The binder covered a largely hydrophobic surface on the target, an HTH luxR-type domain-containing protein from Pseudomonadota, where an exposed strand lay beside leucine-rich helices.

Target sequence: MNNYLIAGAPGELTARWQGAFPEGRTLAVSDLSAALPSGSVLWLPASGPDWRATLTALRQRAPQAAVVVMSAVPEVGEARDALAAGARAYCHIAASPGLLREVGLVVAHGGLWLGEALMSRLLGTLASALPPRPAASELDSLSARELEVARAVADGLSNKEVAERLGIAERTVKAHLGMVFSKLGVRDRLQLMLRLGHGADADLAG

Starting minibinder, 79 residues: DSSYYFYFNPGMDEKARKAFEKLFEEAMKKGTFDVREFARKMVEALEKLNIHISREELAMYLLEYEIRALRYLEEKRKQ

Backbone model:
Amino acid sequence: MNNYLIAGAPGELTARWQGAFPEGRTLAVSDLSAALPSGSVLWLPASGPDWRATLTALRQRAPQAAVVVMSAVPEVGEARDALAAGARAYCHIAASPGLLREVGLVVAHGGLWLGEALMSRLLGTLASALPPRPAASELDSLSARELEVARAVADGLSNKEVAERLGIAERTVKAHLGMVFSKLGVRDRLQLMLRLGHGADADLAG
Amino acid sequence: DSSYYFYFNPGMDEKARKAFEKLFEEAMKKGTFDVREFARKMVEALEKLNIHISREELAMYLLEYEIRALRYLEEKRKQ
């Protein structure tokens, strides 16, 4: 795997990068005229006003190489701009050598690497597009048995399996599901599973 | 602060991919890309297909479509 640092980083950050890639080399954009080996990774500091134009030039001159943009002050808009211009990764310029090597490995194999801020924004966008998770007060409308049935169905259990788990008849499970559907405003089992079975929520706010 | 990453995805379900590509074509015909509306349509398509994808994996697909839309609309704006 061949790693190249595009000129423009301060000396201390160049040394940190070199620690991650001891055999890595620093190149100017003008030096990228020839075919780079497949799996080459270009590391571009998001410094100075022209880094976006530099990224475009890298993509034109070395379209087979993966580009990683490194930022001193990572932000979602900058990350989006980098990825839209063809970068495969966006990370902090002061990332540890171990993290830099991991990023390089991911992009060399055709993967994407996102910063926490951009991923969090995307997950937030998806949360607003998904059916809302029932509020605790909404679940209070369910009887204790109805709630047990609803949670078991959300875990993927069949009506027969729910009946066995709860020690009740399968027809009783169906009756409870009917009430759950009515009280939560869902039409069928699949909608219930989607409503309750989706993962992360605001309980993990940090 | 932790960093997120996504290794190369081994592949999207073909039915989901085809549905998302149709949604993308429709969005580009409108000439604008509303990321929240596109996300809703993606989720609706998955529901109709009875396909389950983790939130993180779906976020990566949404990002790829957002990036493609930004590139396409920038090219059309410059014409």
């Amino acid at each position: 795997m061949n790693n190249y640092l595009i000129a423009g980083a301060p000396g201390e950050l160049t040394a940190r990068w070199q620690g991650a890639f001891p055999e890595g080399r620093t190149l100017a954009v003008s030096d990228l005229s020839a075919a780079l080996p497949s799996g080459s990774v270009l590391w571009l500091p998001a410094s100075g006003p022209d880094w976006r134009a530099t990224l475009t030039a890298l993509r034109q001159r070395a379209p087979q190489a993966a580009v990683v943009v490194m930022s001193a002050v990572p932000e979602v808009g900058e990350a989006r701009d980098a990825l839209a211009a063809g970068a495969r990764a966006y990370c902090h310029i002061a990332a540890s050598p171990g993290l830099l090597r991991e990023v390089g490995l991911v992009v060399a194999h055709g993967g994407l690497w996102l910063g926490e801020a951009l991923m969090s924004r995307l997950l937030g966008t998806l949360a607003s597009a998904l059916p809302p998770r029932p509020a605790a007060s909404e679940l209070d409308s369910l009887s204790a048995r109805e709630l047990e049935v609803a949670r078991a169905v959300a875990d993927g259990l069949s009506n027969k399996e729910v009946a066995e788990r709860l020690g009740i008849a399968e027809r009783t499970v169906k009756a409870h599901l009917g009430m759950v559907f009515s009280k939560l405003g869902v039409r069928d089992r699949l909608q219930l599973m989607l409503r309750l079975g989706h993962g992360a929520d605001a309980d993990l706010a940090g | 602060d932790s960093s997120y990453y996504f290794y190369f995805n081994p592949g999207m379900d073909e039915k989901a991919r085809k549905a998302f590509e149709k949604l993308f074509e429709e969005a580009m015909k409108k000439g604008t890309f509303d990321v929240r509306e596109f996300a809703r349509k993606m989720v609706e398509a998955l529901e109709k297909l009875n396909i389950h994808i983790s939130r993180e994996e779906l976020a990566m697909y949404l990002l790829e479509y957002e990036i493609r839309a930004l590139r396409y609309l920038e090219e059309k704006r410059k014409q």

The binder met this surface with its first strand and its second and third helices. Below, residues numbered 80 or higher are the target's, and the rest are the binder's. All structures and effects on binding were predicted by computation, and none was measured.

The first mutant, Ile67→Leu, left predicted affinity about where it was. Both side chains rested against target Leu83 and Ala84 from the third helix, so this patch seemed indifferent to where they branched. Binder Phe8 picked up contacts with Val106 and His109 to no clear benefit, and the starting design remained the current lead.

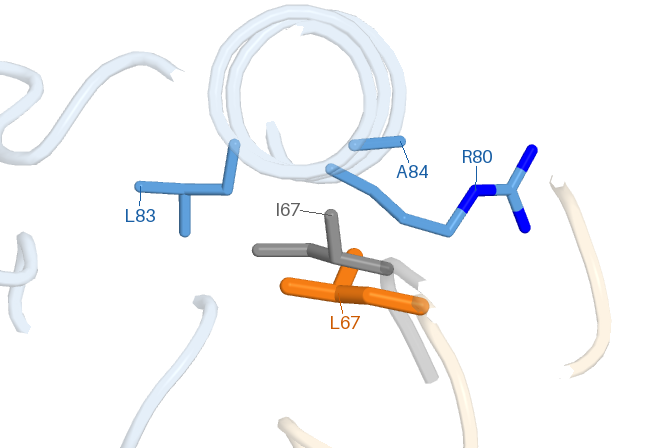
Ile67→Leu, with the old side chain in gray, the new one in orange, and target Arg80, Leu83 and Ala84 in blue. These views use one predicted model apiece and draw its polar contacts as dashes; only those that persist from model to model count as bonds in the text.

Combining Ser3→Thr, Leu63→Val and Ile67→Leu made binding less likely, by the model. The mutant could not be placed reliably. Leu63 had reached from the third helix to target Leu114, Leu118 and Leu122, and a shorter valine may have underfilled that space, although the loop mutation at position 3 could also have mattered.

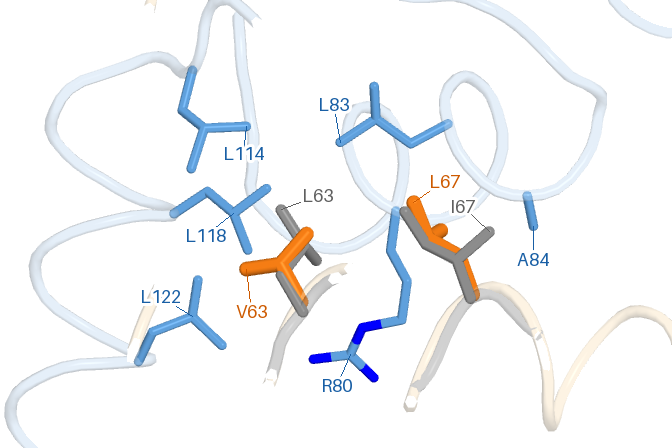
Leu63→Val and Ile67→Leu laid onto the earlier pose, near target Leu83, Ala84, Leu114, Leu118 and Leu122.

Tyr5→Arg, in the binder's strand, was expected to hurt. The tyrosine had lain against target Trp113, and with arginine no dependable binding mode emerged. Losing aromatic packing may have been costly in this particular background.

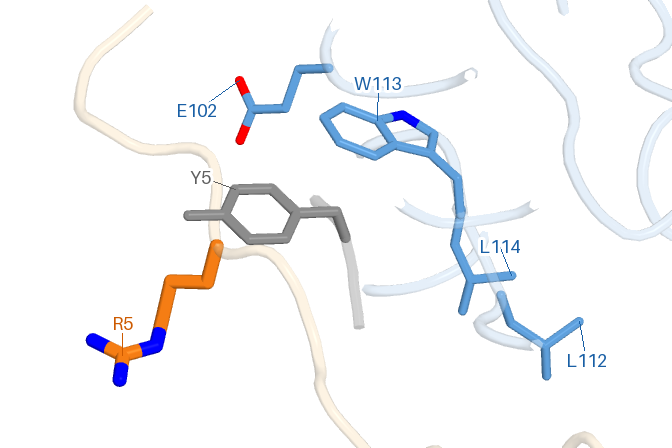
Tyr5→Arg laid onto the earlier pose, beside target Glu102, Leu112, Trp113 and Leu114.

With Tyr4→Lys, Arg36→Phe and Leu58→Met, predicted affinity fell. Tyr4 had covered target Glu116 and Met119, Leu58 had met Leu126, and Arg36 had only grazed the surface around Ser128. The mutant's placement was uncertain, and none of the mutations could be singled out.

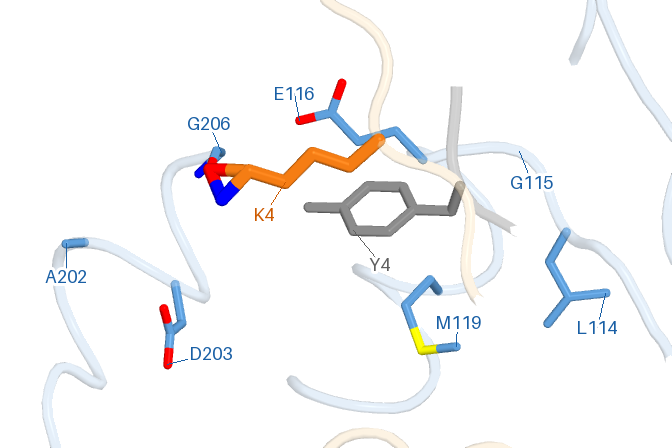
Tyr4→Lys with nearby target residues, including Leu114, Glu116 and Met119.

Val43→Ile, in the second helix, raised predicted affinity sharply. Valine had touched target Leu130, whereas isoleucine also reached Leu126 and Gln191, suggesting that its extra carbon filled a gap. Elsewhere, binder Phe6 met Trp113, and Arg36 hydrogen-bonded to the backbone of Ser128. This mutant became the current lead.

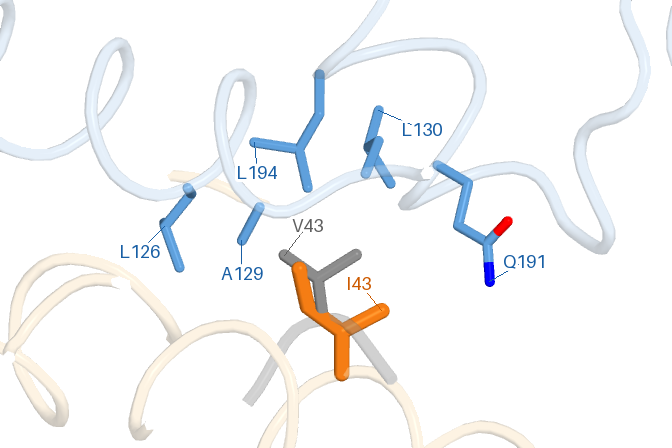
Val43→Ile among target Leu126, Ala129, Leu130, Gln191 and Leu194.

Leu58→Tyr was far inferior to the current lead by the score. Tyrosine kept this third-helix position's contacts with target Leu126 and Leu190, but binder Ala39 and Ile43 lost Leu126, and Arg55 lost its hydrogen bond to the Met193 backbone. The bulkier ring probably pushed its neighbors off the surface, a cost that a salt bridge gained between Glu66 and Arg80 did not offset.

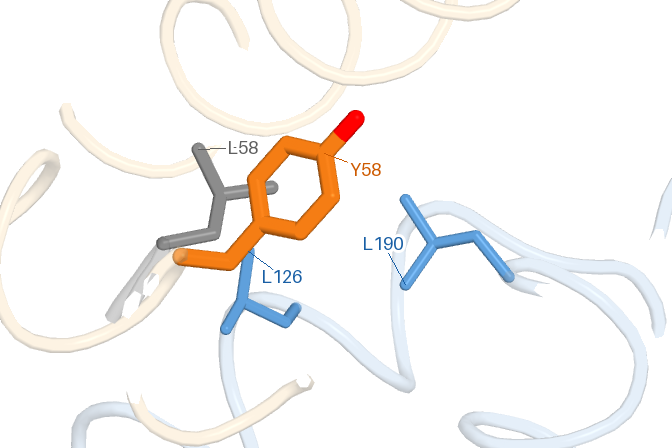
Leu58→Tyr beside target Leu126 and Leu190.

A mutant carrying Ser2→Ala, Glu56→Ile and Ala59→Ser was much less likely to bind, by the model, and had no trustworthy pose. Ser2 had made little contact, while Glu56 had leaned on target Met119 and Ala59 on Leu122. Putting a serine hydroxyl against leucine is a plausible penalty, but it was not tested alone.

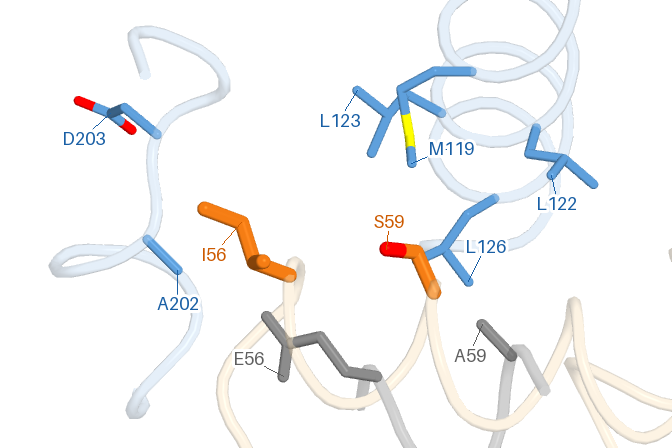
Ala59→Ser and Glu56→Ile near target Met119, Leu122, Leu123 and Leu126.

Ser3→Ala, Ala39→Gly and Arg55→His together were expected to hurt badly. In the current lead, Ser3 had a backbone hydrogen bond to target Glu116, Ala39 touched Leu126, and Arg55 lay along Leu123, Met193 and Leu194. Glycine may have loosened the second helix, or histidine may have fitted poorly, but the complex was too uncertain to tell.

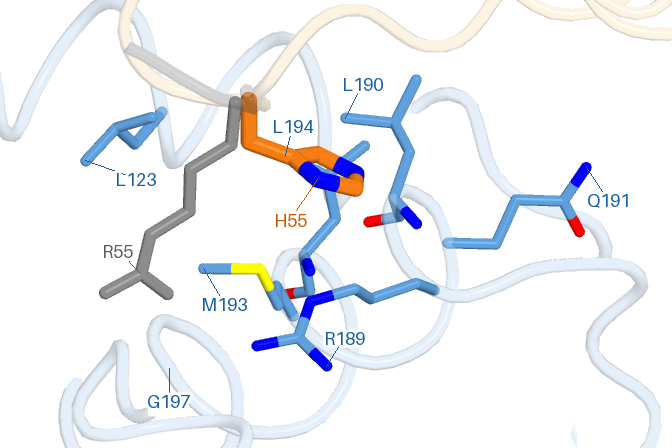
Arg55→His laid onto the earlier pose, near target Leu123, Leu190, Met193 and Leu194.

After Ser3→Gly alone, predicted affinity rose. Glycine gave up the hydrogen bond to target Glu116 and only brushed the surface. Binder Ala59 gained Met119, while Tyr4 lost Leu99 and Phe6 lost Trp113. These contacts do not readily explain the gain, though a more flexible loop may have helped the adjoining strand settle. Gly3 was carried forward.

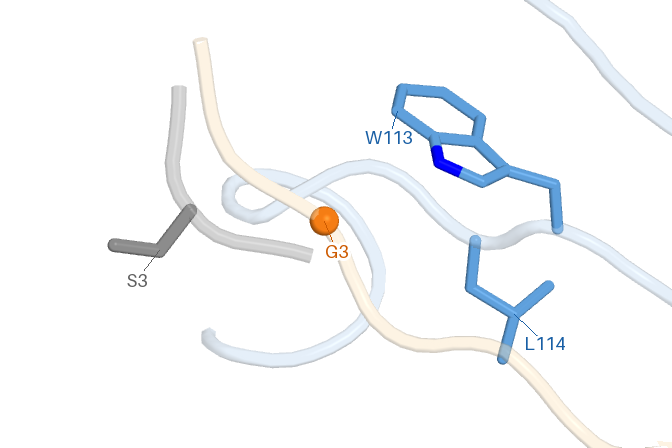
Ser3→Gly near target Trp113 and Leu114, with the old binder laid onto the new pose.

Ser2→Lys made no real difference by the score. Serine's hydrogen bond to target Glu116 gave way to one between the backbones, and lysine formed no salt bridge there. Despite new contacts from binder Tyr5 to Trp113 and from Arg71 to Leu83, the mutation was not kept.

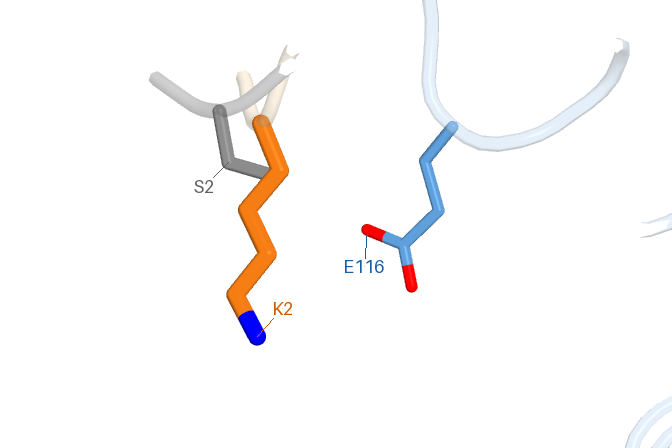
Ser2→Lys next to target Glu116.

Leu46→Tyr, Arg55→Tyr and Glu66→Met sent predicted affinity steeply down. Methionine could not keep Glu66's salt bridges to target Arg80 and Arg121, and Tyr46 found no consistent partner. The binder shifted, with Met66 against Thr125 and Leu126, Tyr55 against Leu130, Arg133 and Leu194, and Ile43 pulled off Leu126 and Leu130. The salt bridges may have held it in register, although either tyrosine could also have displaced it.

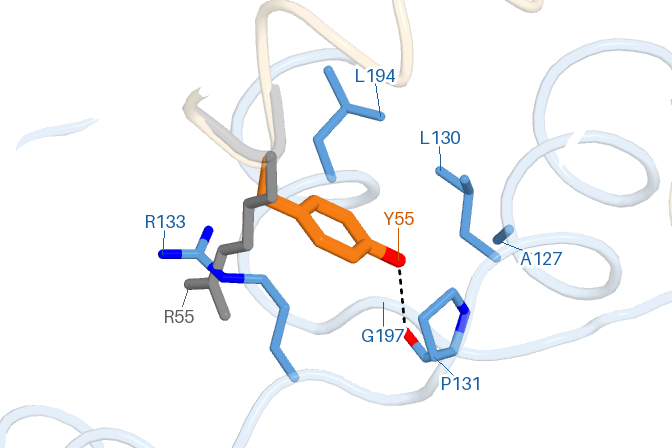
Arg55→Tyr near target Leu130, Pro131, Arg133 and Leu194, with the old binder laid onto the new pose.

Ile53→Pro, in the loop before the third helix, left the binder far less likely to bind, by the model. Both residues merely skimmed target Leu190, yet binder Ile43 lost Leu126 and Gln191, and Arg36 lost Ala129. The effect therefore looked indirect, with proline's restricted backbone perhaps changing how the second helix sat.

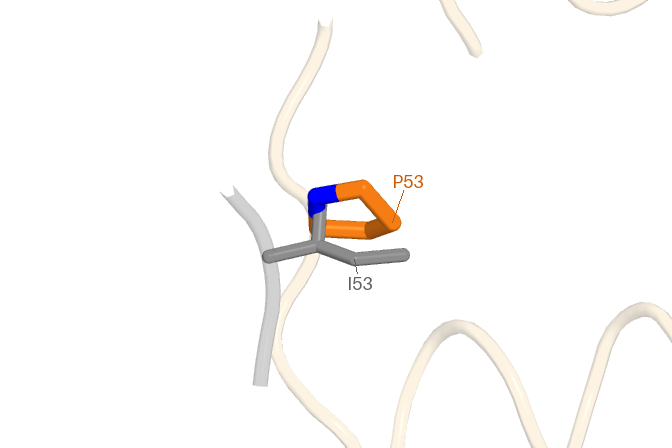
Ile53→Pro, with no target residue close enough to be drawn.

The combination of Tyr5→Arg, Arg55→Pro and Ile67→Leu was superior by the score. Arg5 kept the contact with target Val106 and added a salt bridge to Glu102. Pro55 gave up the hydrogen bond to Met193 but nestled against Leu190, Met193 and Leu194, near the start of the third helix, where proline is often tolerated. Leu67 stayed on Leu83 and Ala84, and binder Ala59 gained Leu123. All three mutations entered the current lead, with the credit unresolved. Since Tyr5→Arg alone had been unfavorable earlier, either its effect depended on the background or its companions outweighed it.

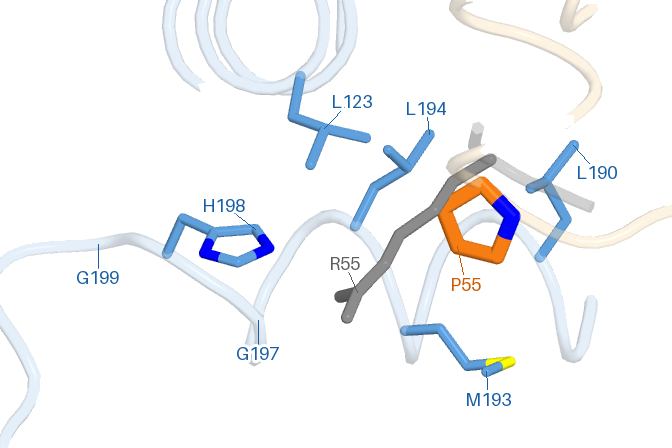
Arg55→Pro with target residues including Leu123, Leu190, Met193 and Leu194.

With Met60→Phe, predicted affinity held roughly steady. Methionine had touched target Leu112 from the third helix, and the ring extended to Leu114 and Met119 as well. The broader contact brought no evident advantage, so Met60 stayed.

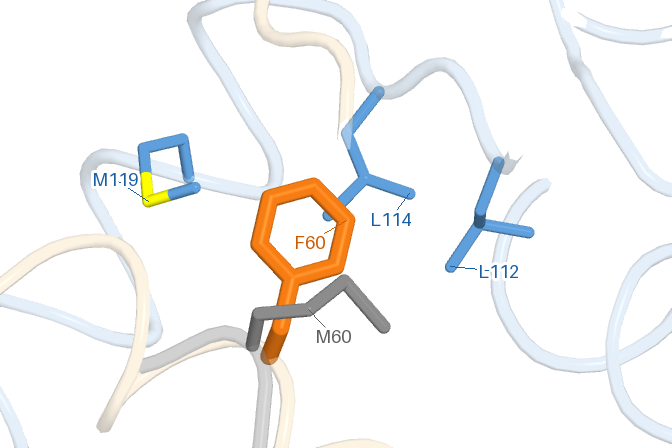
Met60→Phe beside target Leu112, Leu114 and Met119.

Val35→Pro, Ile43→Phe and Leu63→Phe, as a set, were expected to hurt. Pro35 largely withdrew from target Thr125, Phe43 traded Gln191 for Ala129 and Leu190, and Phe63 added Leu83 and Leu118. Meanwhile, binder Glu47 lost its hydrogen bond to Gln191, and Ala59 lost Met119. The rings may have crowded the interface, or proline may have disturbed the second helix.

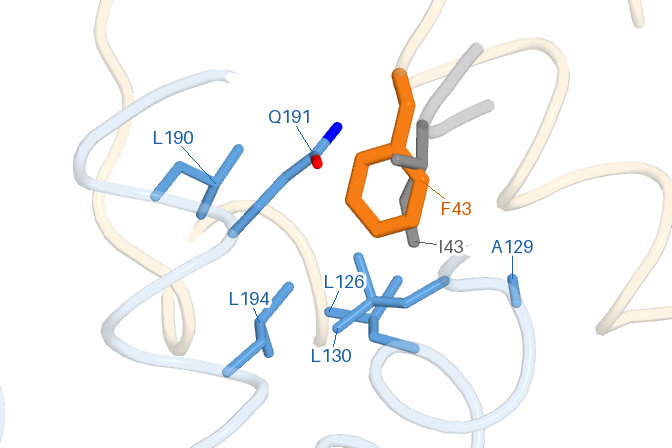
Ile43→Phe among target Leu126, Ala129, Leu130, Leu190, Gln191 and Leu194.

The best design overall carried Ser3→Gly, Tyr5→Arg, Val43→Ile, Arg55→Pro and Ile67→Leu. It was far superior to the start by the score, and its interface was modelled with confidence.

Final sequence: DSGYRFYFNPGMDEKARKAFEKLFEEAMKKGTFDVREFARKMIEALEKLNIHISPEELAMYLLEYELRALRYLEEKRKQ

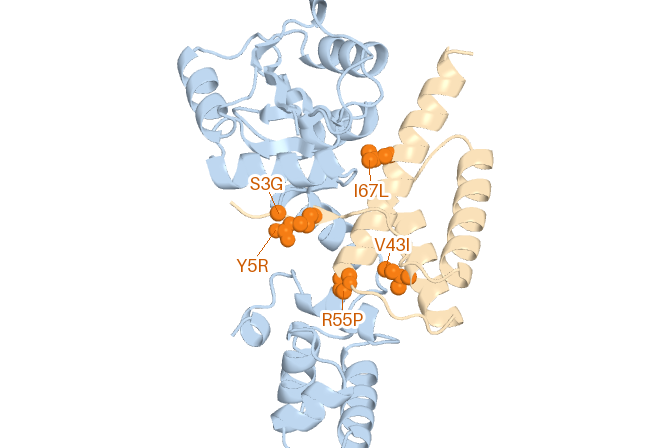
The whole final complex, with the target in pale blue, the binder in pale orange and side chains that differ from the start as orange spheres.

The predictions favored a binder that paired with the target's strand, through backbone hydrogen bonds from Tyr4 to Leu114 and Phe6 to Leu112, and laid aliphatic side chains over its helices. Isoleucine at position 43 gave the clearest gain from a single mutation. Leucines at 58, 62 and 63, alanines at 39 and 59, and Pro55 filled out that face, while position 67 accepted isoleucine or leucine and position 60 methionine or phenylalanine. Around it, charges were matched: Arg5 with target Glu102, Glu47 with Arg187, and Glu66 with Arg80 and Arg121. Glycine was preferred to serine at position 3.

The predictions argued most directly against tyrosine at 58 and proline at 53, both of which drew Ile43 away from target Leu126. Shrinking Leu63, making position 59 polar, removing the charge at 66 and placing rings at 43 and 63 also looked unfavorable, though each was seen only alongside other mutations.